The target was the lysine biosynthesis protein LysW from Chloroflexota: MAKGYCPECDVTINLGKSPRKRQRVTCFKCGSQLEVVELSPIRLDWAYDDDPGVGIDDEFDREQSEY

The starting binder was an antibody Fv, made of a VH and a VL chain: VH: EVQLVESGAEVKKPGSSVKVSCKASGDTFSGYSISWVRQAPGQGLEWMGGIIPIFGTANYAQKFQGRVTITADESTSTAYMELSSLRSEDTAVYYCARDWLEFEGNQLGYGALDVWGQGTTVTVSS VL: QSALTQPASVSGSLGQSVTISCTGSSSNIGGYGQVSWYQQHPGKAPNLMIYDDDRSSGVSNRFSGSKSGNTASLTISGLQAEDEADYYCSSYTSSGILVFGGGTKLTVL

Backbone model:
Amino acid sequence: MAKGYCPECDVTINLGKSPRKRQRVTCFKCGSQLEVVELSPIRLDWAYDDDPGVGIDDEFDREQSEY
Amino acid sequence: EVQLVESGAEVKKPGSSVKVSCKASGDTFSGYSISWVRQAPGQGLEWMGGIIPIFGTANYAQKFQGRVTITADESTSTAYMELSSLRSEDTAVYYCARDWLEFEGNQLGYGALDVWGQGTTVTVSS
Amino acid sequence: QSALTQPASVSGSLGQSVTISCTGSSSNIGGYGQVSWYQQHPGKAPNLMIYDDDRSSGVSNRFSGSKSGNTASLTISGLQAEDEADYYCSSYTSSGILVFGGGTKLTVL
Repeated sequence: MAKGYCPECDVTINLGKSPRKRQRVTCFKCGSQLEVVELSPIRLDWAYDDDPGVGIDDEFDREQSEY
Repeated sequence: EVQLVESGAEVKKPGSSVKVSCKASGDTFSGYSISWVRQAPGQGLEWMGGIIPIFGTANYAQKFQGRVTITADESTSTAYMELSSLRSEDTAVYYCARDWLEFEGNQLGYGALDVWGQGTTVTVSS
Repeated sequence: QSALTQPASVSGSLGQSVTISCTGSSSNIGGYGQVSWYQQHPGKAPNLMIYDDDRSSGVSNRFSGSKSGNTASLTISGLQAEDEADYYCSSYTSSGILVFGGGTKLTVL
């Protein structure tokens, strides 16, 4: 069973048997929107969002989404 | 190294209520749900309900709906189960147990009950 | 009356293999939920042995789990005296309700 750690609060997040790169998960402790950025080893990072919004690098997504 | 420690044995009269506590030591409730499972003498395991403490929402087996209340206090890493309107058939050992949470894709689901409390004996007699 | 049906008892001799069945429905084993197996010795709390086809930490490789359709199986090879216990299967329904089988008493002859 694959495990990752929340970059904000360091809690263990269980990803089951078939984690996928770019899989989106929400940290059940702090609410951070995360994605799987590496599989070997598992690494979670804050998710990019294609819409202007929540839990995302504002600078990058906001420029793409505003127009 | 994680332990769930339950409150002590109880002797109760019919019609009363019992509240059992379940304290996690060595870890927190983060990433887990807490279930309550009872076992009457000589009988099998019976799930009563559970709670995901960070969400605060409890889910109950239909048989116990209306008589059971499950709560959690994340600041003390303690879960509670209160069973009201007790009857003699409620005589049982009451276990708390934790279930890890896991994602299948982007959906949050359950694992299994990997740590169990020692059990709390509740005797209901007149 | 359990939603998951297990045989009441199973027996085997030292060194044999035995299989304990657990039959449910499409609303639990046959559908969404993973199947878990618990061992319980007299006077003790249950102990997780198998989640899906994975052994819990410290569980001997003599224990294995499988499922096909609505039926899960726990297989214990190389039976030892300490394997004598009650065994329960469990599965979550799609609505988040946990159900247990009625339990199987394993006797080692």

The modelled site lay mostly on the target's strands, at K3, V11, I13 to G16 and Q23 to C27. It also took in loop residues M1, K17, F28, K29, E66 and Y67, and helical S65. Binder residues are marked VH or VL and numbered sequentially along each chain, not by an antibody scheme.

All structures and mutation effects were inferred from computer predictions, not measured. Each design was made from the best one so far, called the parent sequence, and compared with it.

## Design 1: VH W100→K

The VH W100→K variant was assessed, and the predicted effect was detrimental. The mutation replaced a broad aromatic ring in CDR-H3 with a flexible, positively charged side chain. Neither the starting binder nor the variant could be placed reliably on the target, so no contacts explained the loss. Tryptophan stayed.

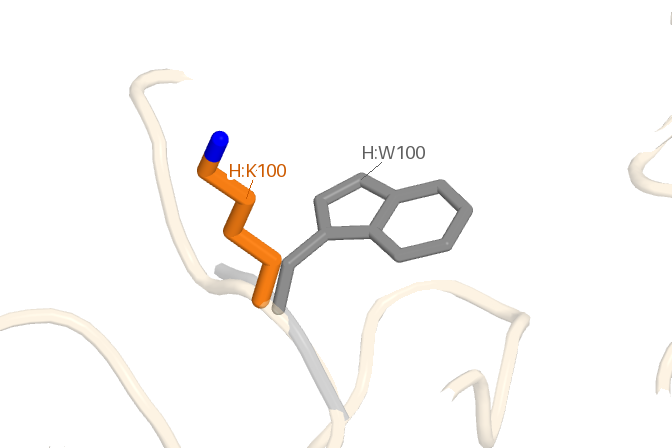
VH W100→K, with the old binder laid onto the new pose, the old side chain gray and the new one orange; target residues, blue in close-ups, were too distant to draw. Each close-up shows one of several predicted models, with close polar atoms joined by dashes; a bond that most other predictions lack is treated as absent in the text.

## Design 2: VH E102→H

Predicted binding for VH E102→H was about level with that of the parent sequence. Histidine removed a negative charge from CDR-H3 and added a small polar ring. With the binding geometry uncertain for both sequences, the tie said little about what this position needed, and the mutation was not kept.

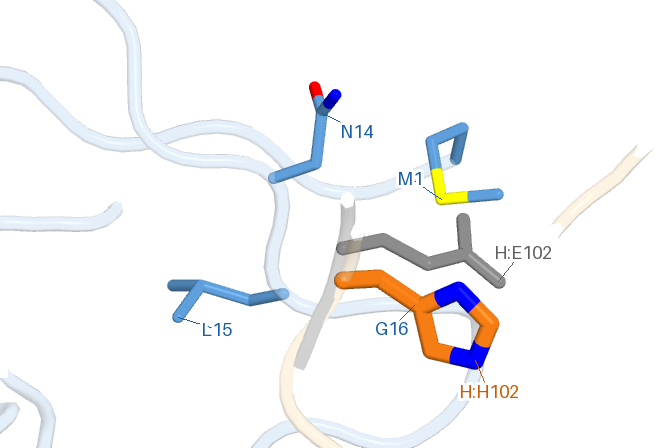
VH E102→H, with target M1, N14, L15 and G16.

## Design 3: VH S30→D

Carrying VH S30→D, the binder was predicted to hold the target more strongly than the parent sequence did. A dependable pose appeared where there had been none. In it, the CDR-H1 aspartate lay against target V11 and K29 and formed a salt bridge with the lysine. That charge pairing, which serine cannot provide, plausibly helped locate the binder. This design became the parent sequence.

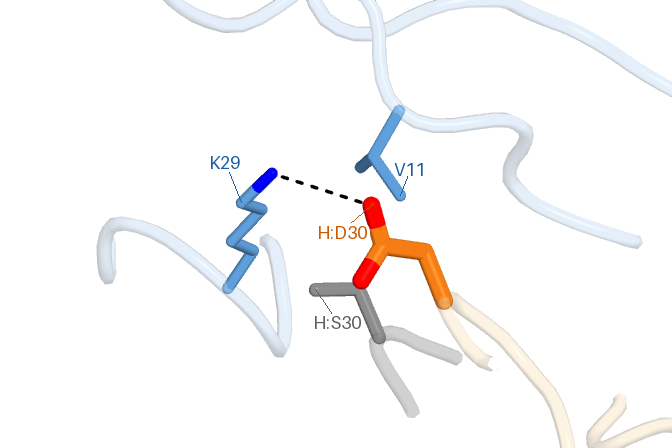
VH S30→D, with target V11 and K29.

## Design 4: VH W100→L

The computed verdict on VH W100→L was strongly detrimental. Tryptophan had rested against target M1, whereas with leucine the complex no longer had a well-defined arrangement. Leucine is also hydrophobic, but it is smaller and lacks a flat ring, so hydrophobicity alone appeared insufficient here. The mutation was dropped.

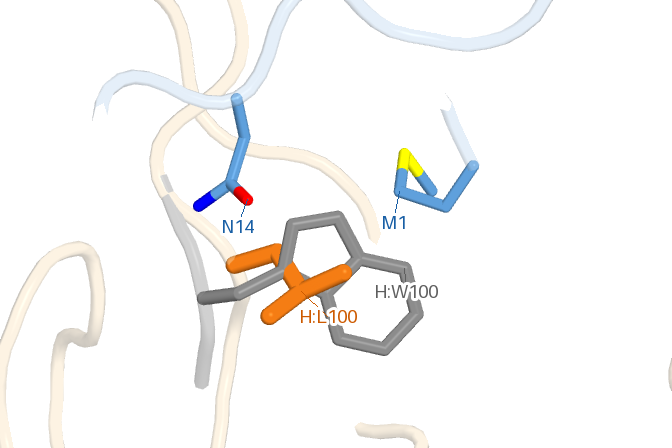
VH W100→L, with target M1 and N14.

## Design 5: VH F103→Y

For VH F103→Y, modelled binding showed a large gain over the parent sequence. The CDR-H3 phenylalanine had packed against target I13 and V25, with a main-chain hydrogen bond to the backbone of target N14. Tyrosine kept these contacts, reached target L15 and F28, and hydrogen-bonded to the backbone of target T26 and F28. Nearby, VH N106 gained packing against target R24 and V25 and a hydrogen bond to the target T26 backbone.

Tyrosine differs from phenylalanine only by a hydroxyl. That group probably satisfied backbone polar groups beside a hydrophobic patch, anchoring the ring and steadying the loop. The mutation was carried forward.

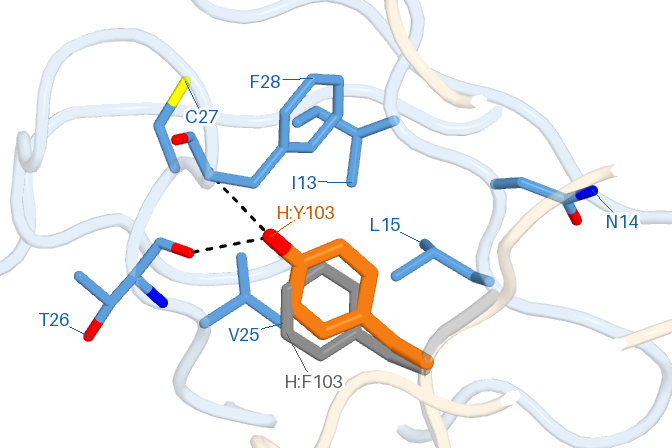
VH F103→Y, with target I13 to L15 and V25 to F28.

## Design 6: VL D54→K

With VL D54→K, the predicted interaction was far weaker than that of the parent sequence. The CDR-L2 aspartate had formed a salt bridge with target K17. Lysine only grazed that residue, and the binder shifted on the target. Turning an attractive charge pair into a repulsive one was the likely cause, and aspartate was retained.

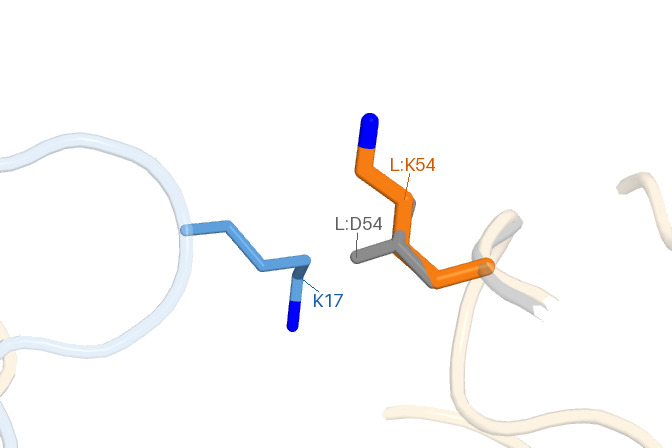
VL D54→K near target K17, with the old binder laid onto the new pose.

## Design 7: VH E102→R

VH E102→R was evaluated and predicted to be severely detrimental. Glutamate had lain against target N14 and G16, but the arginine variant could not be positioned with confidence. Because glutamate had made no salt bridge, a broken ion pair was not the explanation. Arginine's greater length or reversed charge may have suited this stretch of strand poorly. The parent sequence stood.

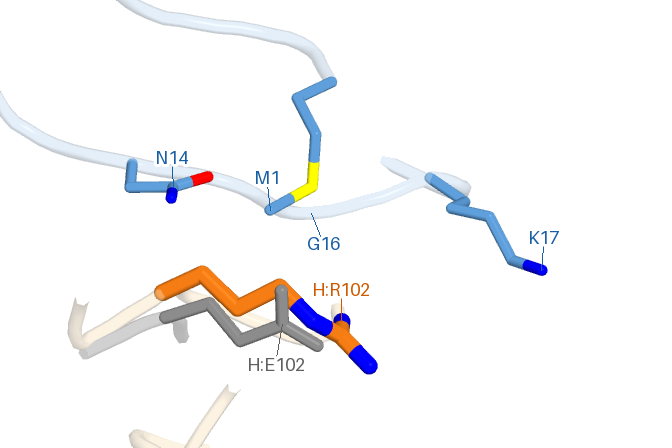
VH E102→R, with the variant laid onto the earlier pose beside target M1, N14, G16 and K17.

## Design 8: VH E102→Y

Computed binding for VH E102→Y fell far below that of the parent sequence. Glutamate's contacts with target N14 and G16 again gave way to an uncertain pose. Since glycine has no side chain, packing at target G16 means approaching the backbone itself, which may have left little room for a rigid ring. Tyrosine was set aside.

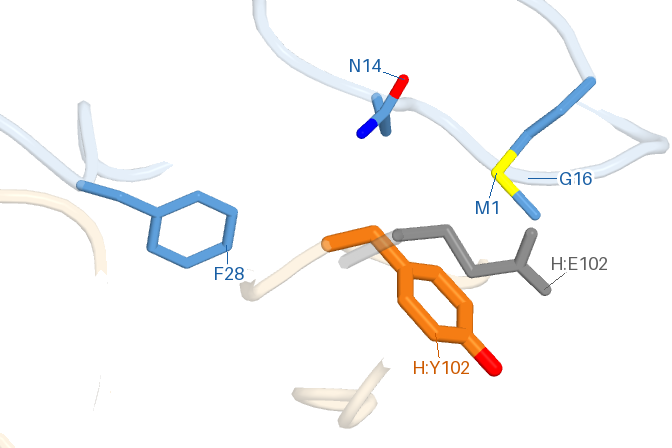
VH E102→Y, with target M1, N14, G16 and F28.

## Design 9: VH I54→M

Bearing VH I54→M, the binder was expected to bind much more weakly than the parent sequence. Both side chains at this CDR-H2 position packed against target F28 and K29, although VH N106 lost a hydrogen bond to target T26 in the variant. Branched isoleucine may have been a firmer support than flexible methionine, but the contacts did not fully explain so large a loss. Isoleucine stayed.

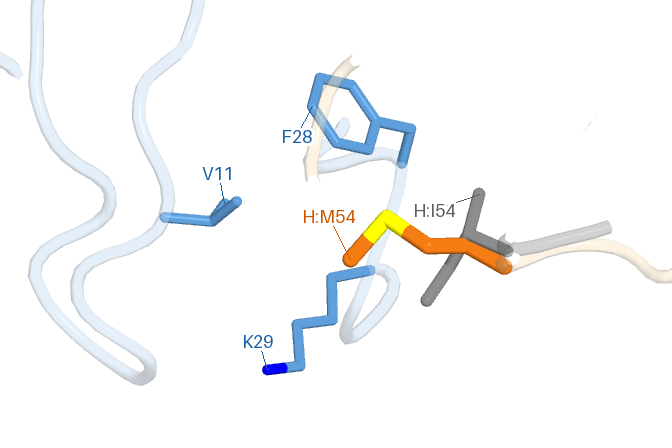
VH I54→M, with target V11, F28 and K29.

## Design 10: VH W100→E

The predicted verdict on VH W100→E was beneficial. Glutamate exchanged tryptophan's contact with target M1 for a salt bridge with target K3 and packing against target N14. VH N106 also gained packing against target T26.

A charge partner for target K3 thus seemed more useful than the large ring. This reading fitted the losses with lysine and leucine, which gave up the ring without supplying a negative charge, although both were tried in earlier backgrounds. The design became the parent sequence.

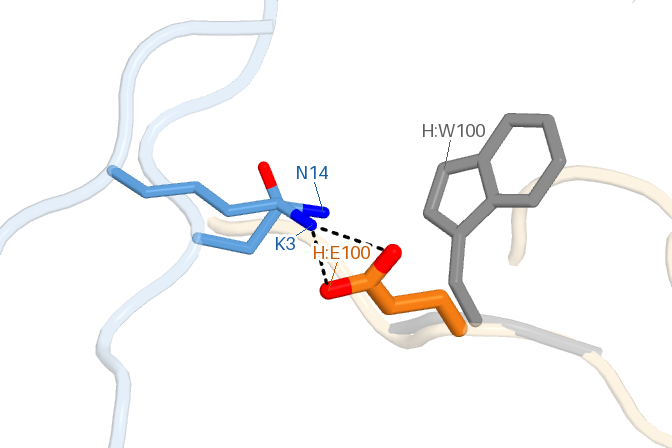
VH W100→E near target K3 and N14, with the old binder laid onto the new pose.

## Design 11: VL D52→N

For VL D52→N, modelled binding was roughly on a par with the parent sequence. Aspartate's salt bridge with target K17 disappeared, and neutral asparagine made no lasting target contact. VL D54, however, gained packing against that lysine, so the neighboring CDR-L2 aspartates may have compensated. The mutation was not adopted.

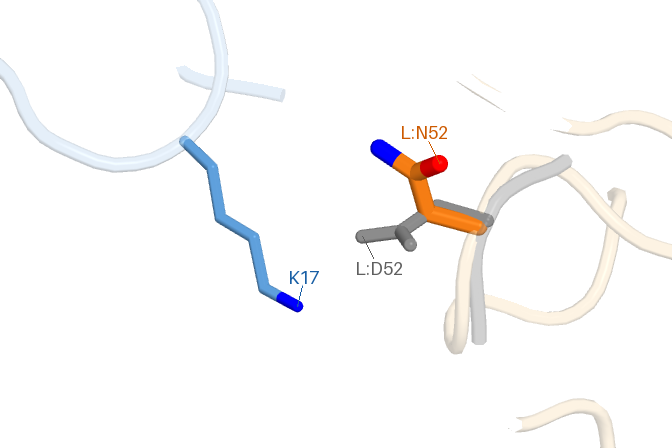
VL D52→N, with target K17.

## Design 12: VL S95→N

Carrying VL S95→N, the binder about matched the parent sequence in predicted strength. The CDR-L3 serine had only brushed target S65, and asparagine found no consistent partner. At the fringe of the interface there was apparently little to lose, and serine remained.

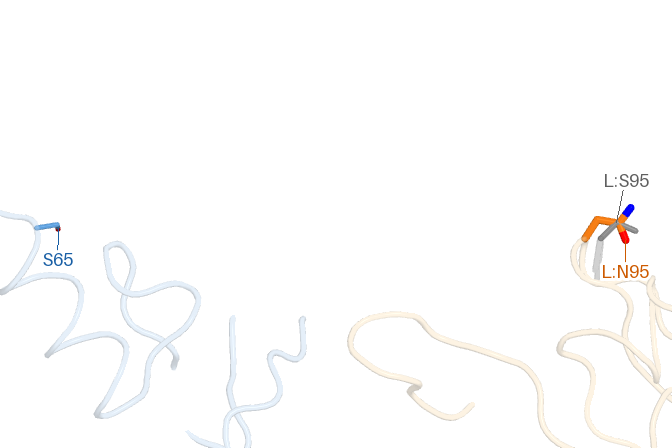
VL S95→N, with target S65.

## Design 13: VH Y103→L

VH Y103→L was assessed, and the computed effect was highly detrimental. Leucine kept the packing against target I13 and V25 and the main-chain bond to target N14. It lost tyrosine's packing against target L15 and F28, along with the hydrogen bonds to the backbone of target T26 and F28.

The binder also moved. VH G105 traded its hydrogen bond to target Q23 for one to the target T26 backbone, and VH N106 came away from target R24 and V25. Together with the phenylalanine comparison, this suggested that the site favored a ring long enough to deliver a hydroxyl to the backbone. Tyrosine was retained.

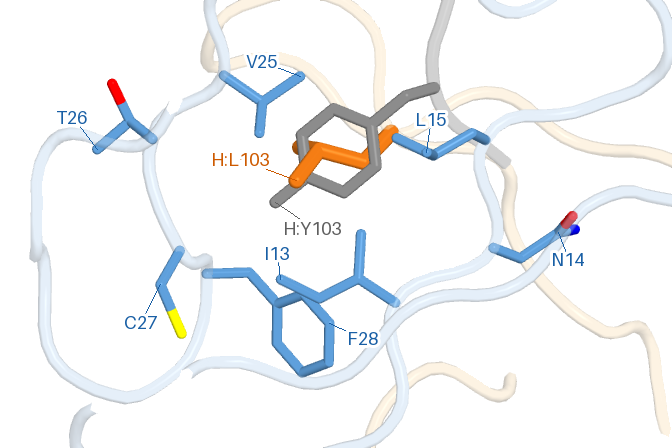
VH Y103→L, with target I13 to L15 and V25 to F28.

## Design 14: VL S95→T

Predicted binding for VL S95→T was about equal to that of the parent sequence. Threonine added a methyl group, but serine's glancing contact with target S65 gave way to no steady contact at all. As with asparagine, the position seemed to contribute little, and the parent sequence was unchanged.

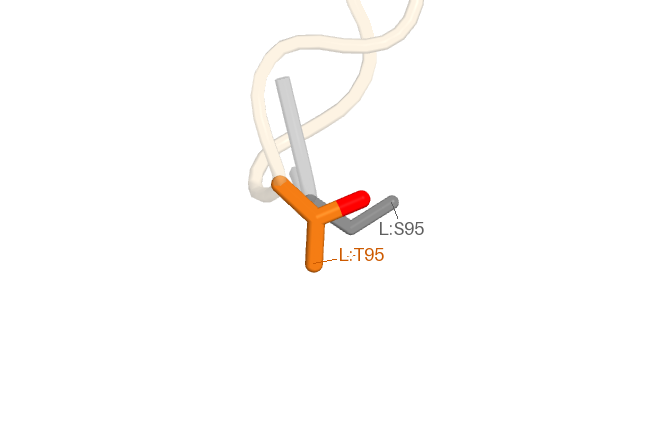
VL S95→T, with the old binder laid onto the new pose and no target residue near enough to draw.

## Design 15: VH E102→W

With VH E102→W, the modelled interaction was far weaker than that of the parent sequence. Tryptophan still met target N14 and G16, as glutamate had, but the binder was displaced. VH Y103 lost its packing against target L15, and VH N106 lost its packing against target V25 and T26. The bulky ring apparently kept its own contacts at its neighbors' expense, and it was not carried forward.

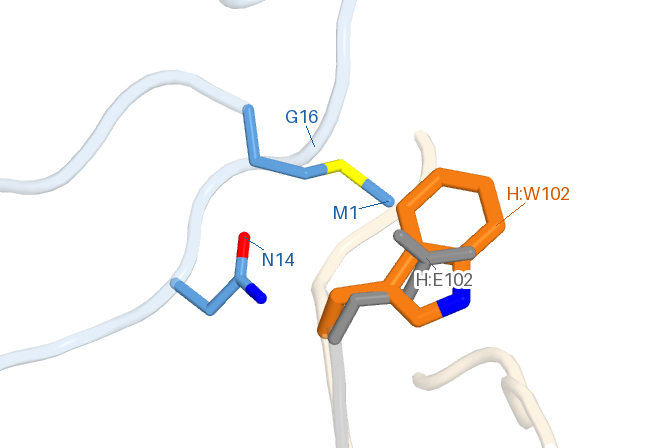
VH E102→W, with target M1, N14 and G16.

## Design 16: VH G31→S

The computed verdict on VH G31→S was strongly detrimental. The CDR-H1 glycine had scarcely reached target F28. Serine packed against it, but VH E100 lost its packing against target N14. Even a small side chain may have crowded the interface or restricted a backbone shape open to glycine, though the contacts alone did not account for the size of the loss. Glycine stayed.

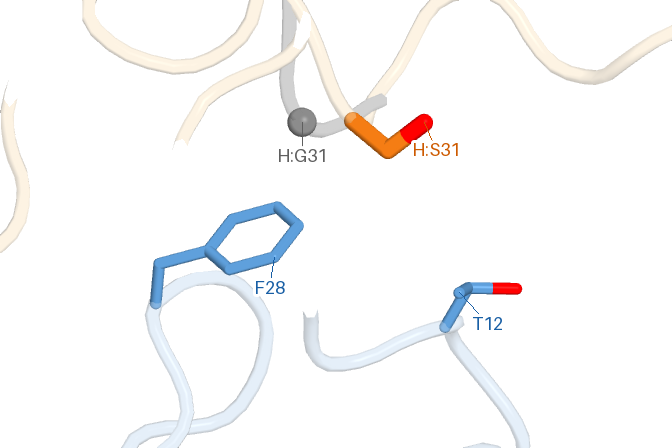
VH G31→S, with target T12 and F28.

## The resulting binder

The best overall was design 10, carrying VH S30→D/W100→E/F103→Y with VL unchanged: VH: EVQLVESGAEVKKPGSSVKVSCKASGDTFDGYSISWVRQAPGQGLEWMGGIIPIFGTANYAQKFQGRVTITADESTSTAYMELSSLRSEDTAVYYCARDELEYEGNQLGYGALDVWGQGTTVTVSS VL: QSALTQPASVSGSLGQSVTISCTGSSSNIGGYGQVSWYQQHPGKAPNLMIYDDDRSSGVSNRFSGSKSGNTASLTISGLQAEDEADYYCSSYTSSGILVFGGGTKLTVL

It was predicted to bind far better than the starting sequence, and its interface was modelled with confidence.

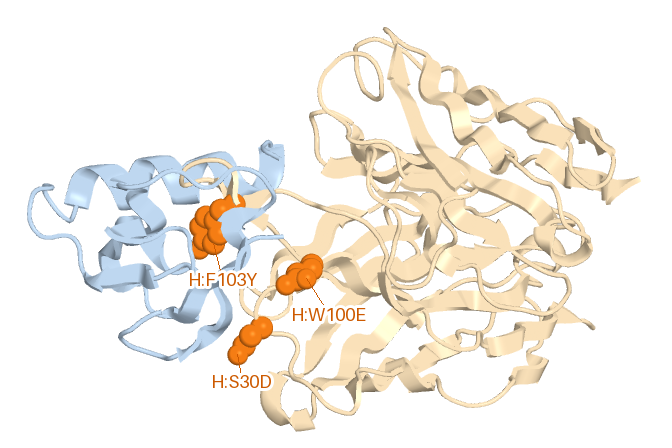
The whole final complex, with the target pale blue, the binder pale orange and the side chains that differed from the start as orange spheres.

## What the predictions favored

CDR-H3 carried the center of the interface. The predictions favored tyrosine at VH 103 over phenylalanine or leucine, combining packing against target I13, L15, V25 and F28 with hydrogen bonds to the target backbone. Around it, the backbones of VH L101 and G105 bonded to target N14 and Q23 respectively, and polar VH N106 lay along target R24 to T26. Hydrophobic VH I54, F55 and L108 gathered around target F28, though of these only I54 was varied.

The predictions also favored acidic side chains facing the target's lysines: VH D30 at K29, VH E100 at K3, and VL D52, D53 and D54 at K17. Neutralizing VL D52 was tolerated, as were small polar replacements at VL S95.

They argued against lysine at VL 54, lysine or leucine at VH 100, and methionine in place of the branched VH I54. They also disfavored added bulk where the fit appeared close. VH 31 was better left as glycine, and VH 102 as glutamate rather than arginine, tyrosine or tryptophan; histidine there was neutral, but was tried only before a reliable pose existed.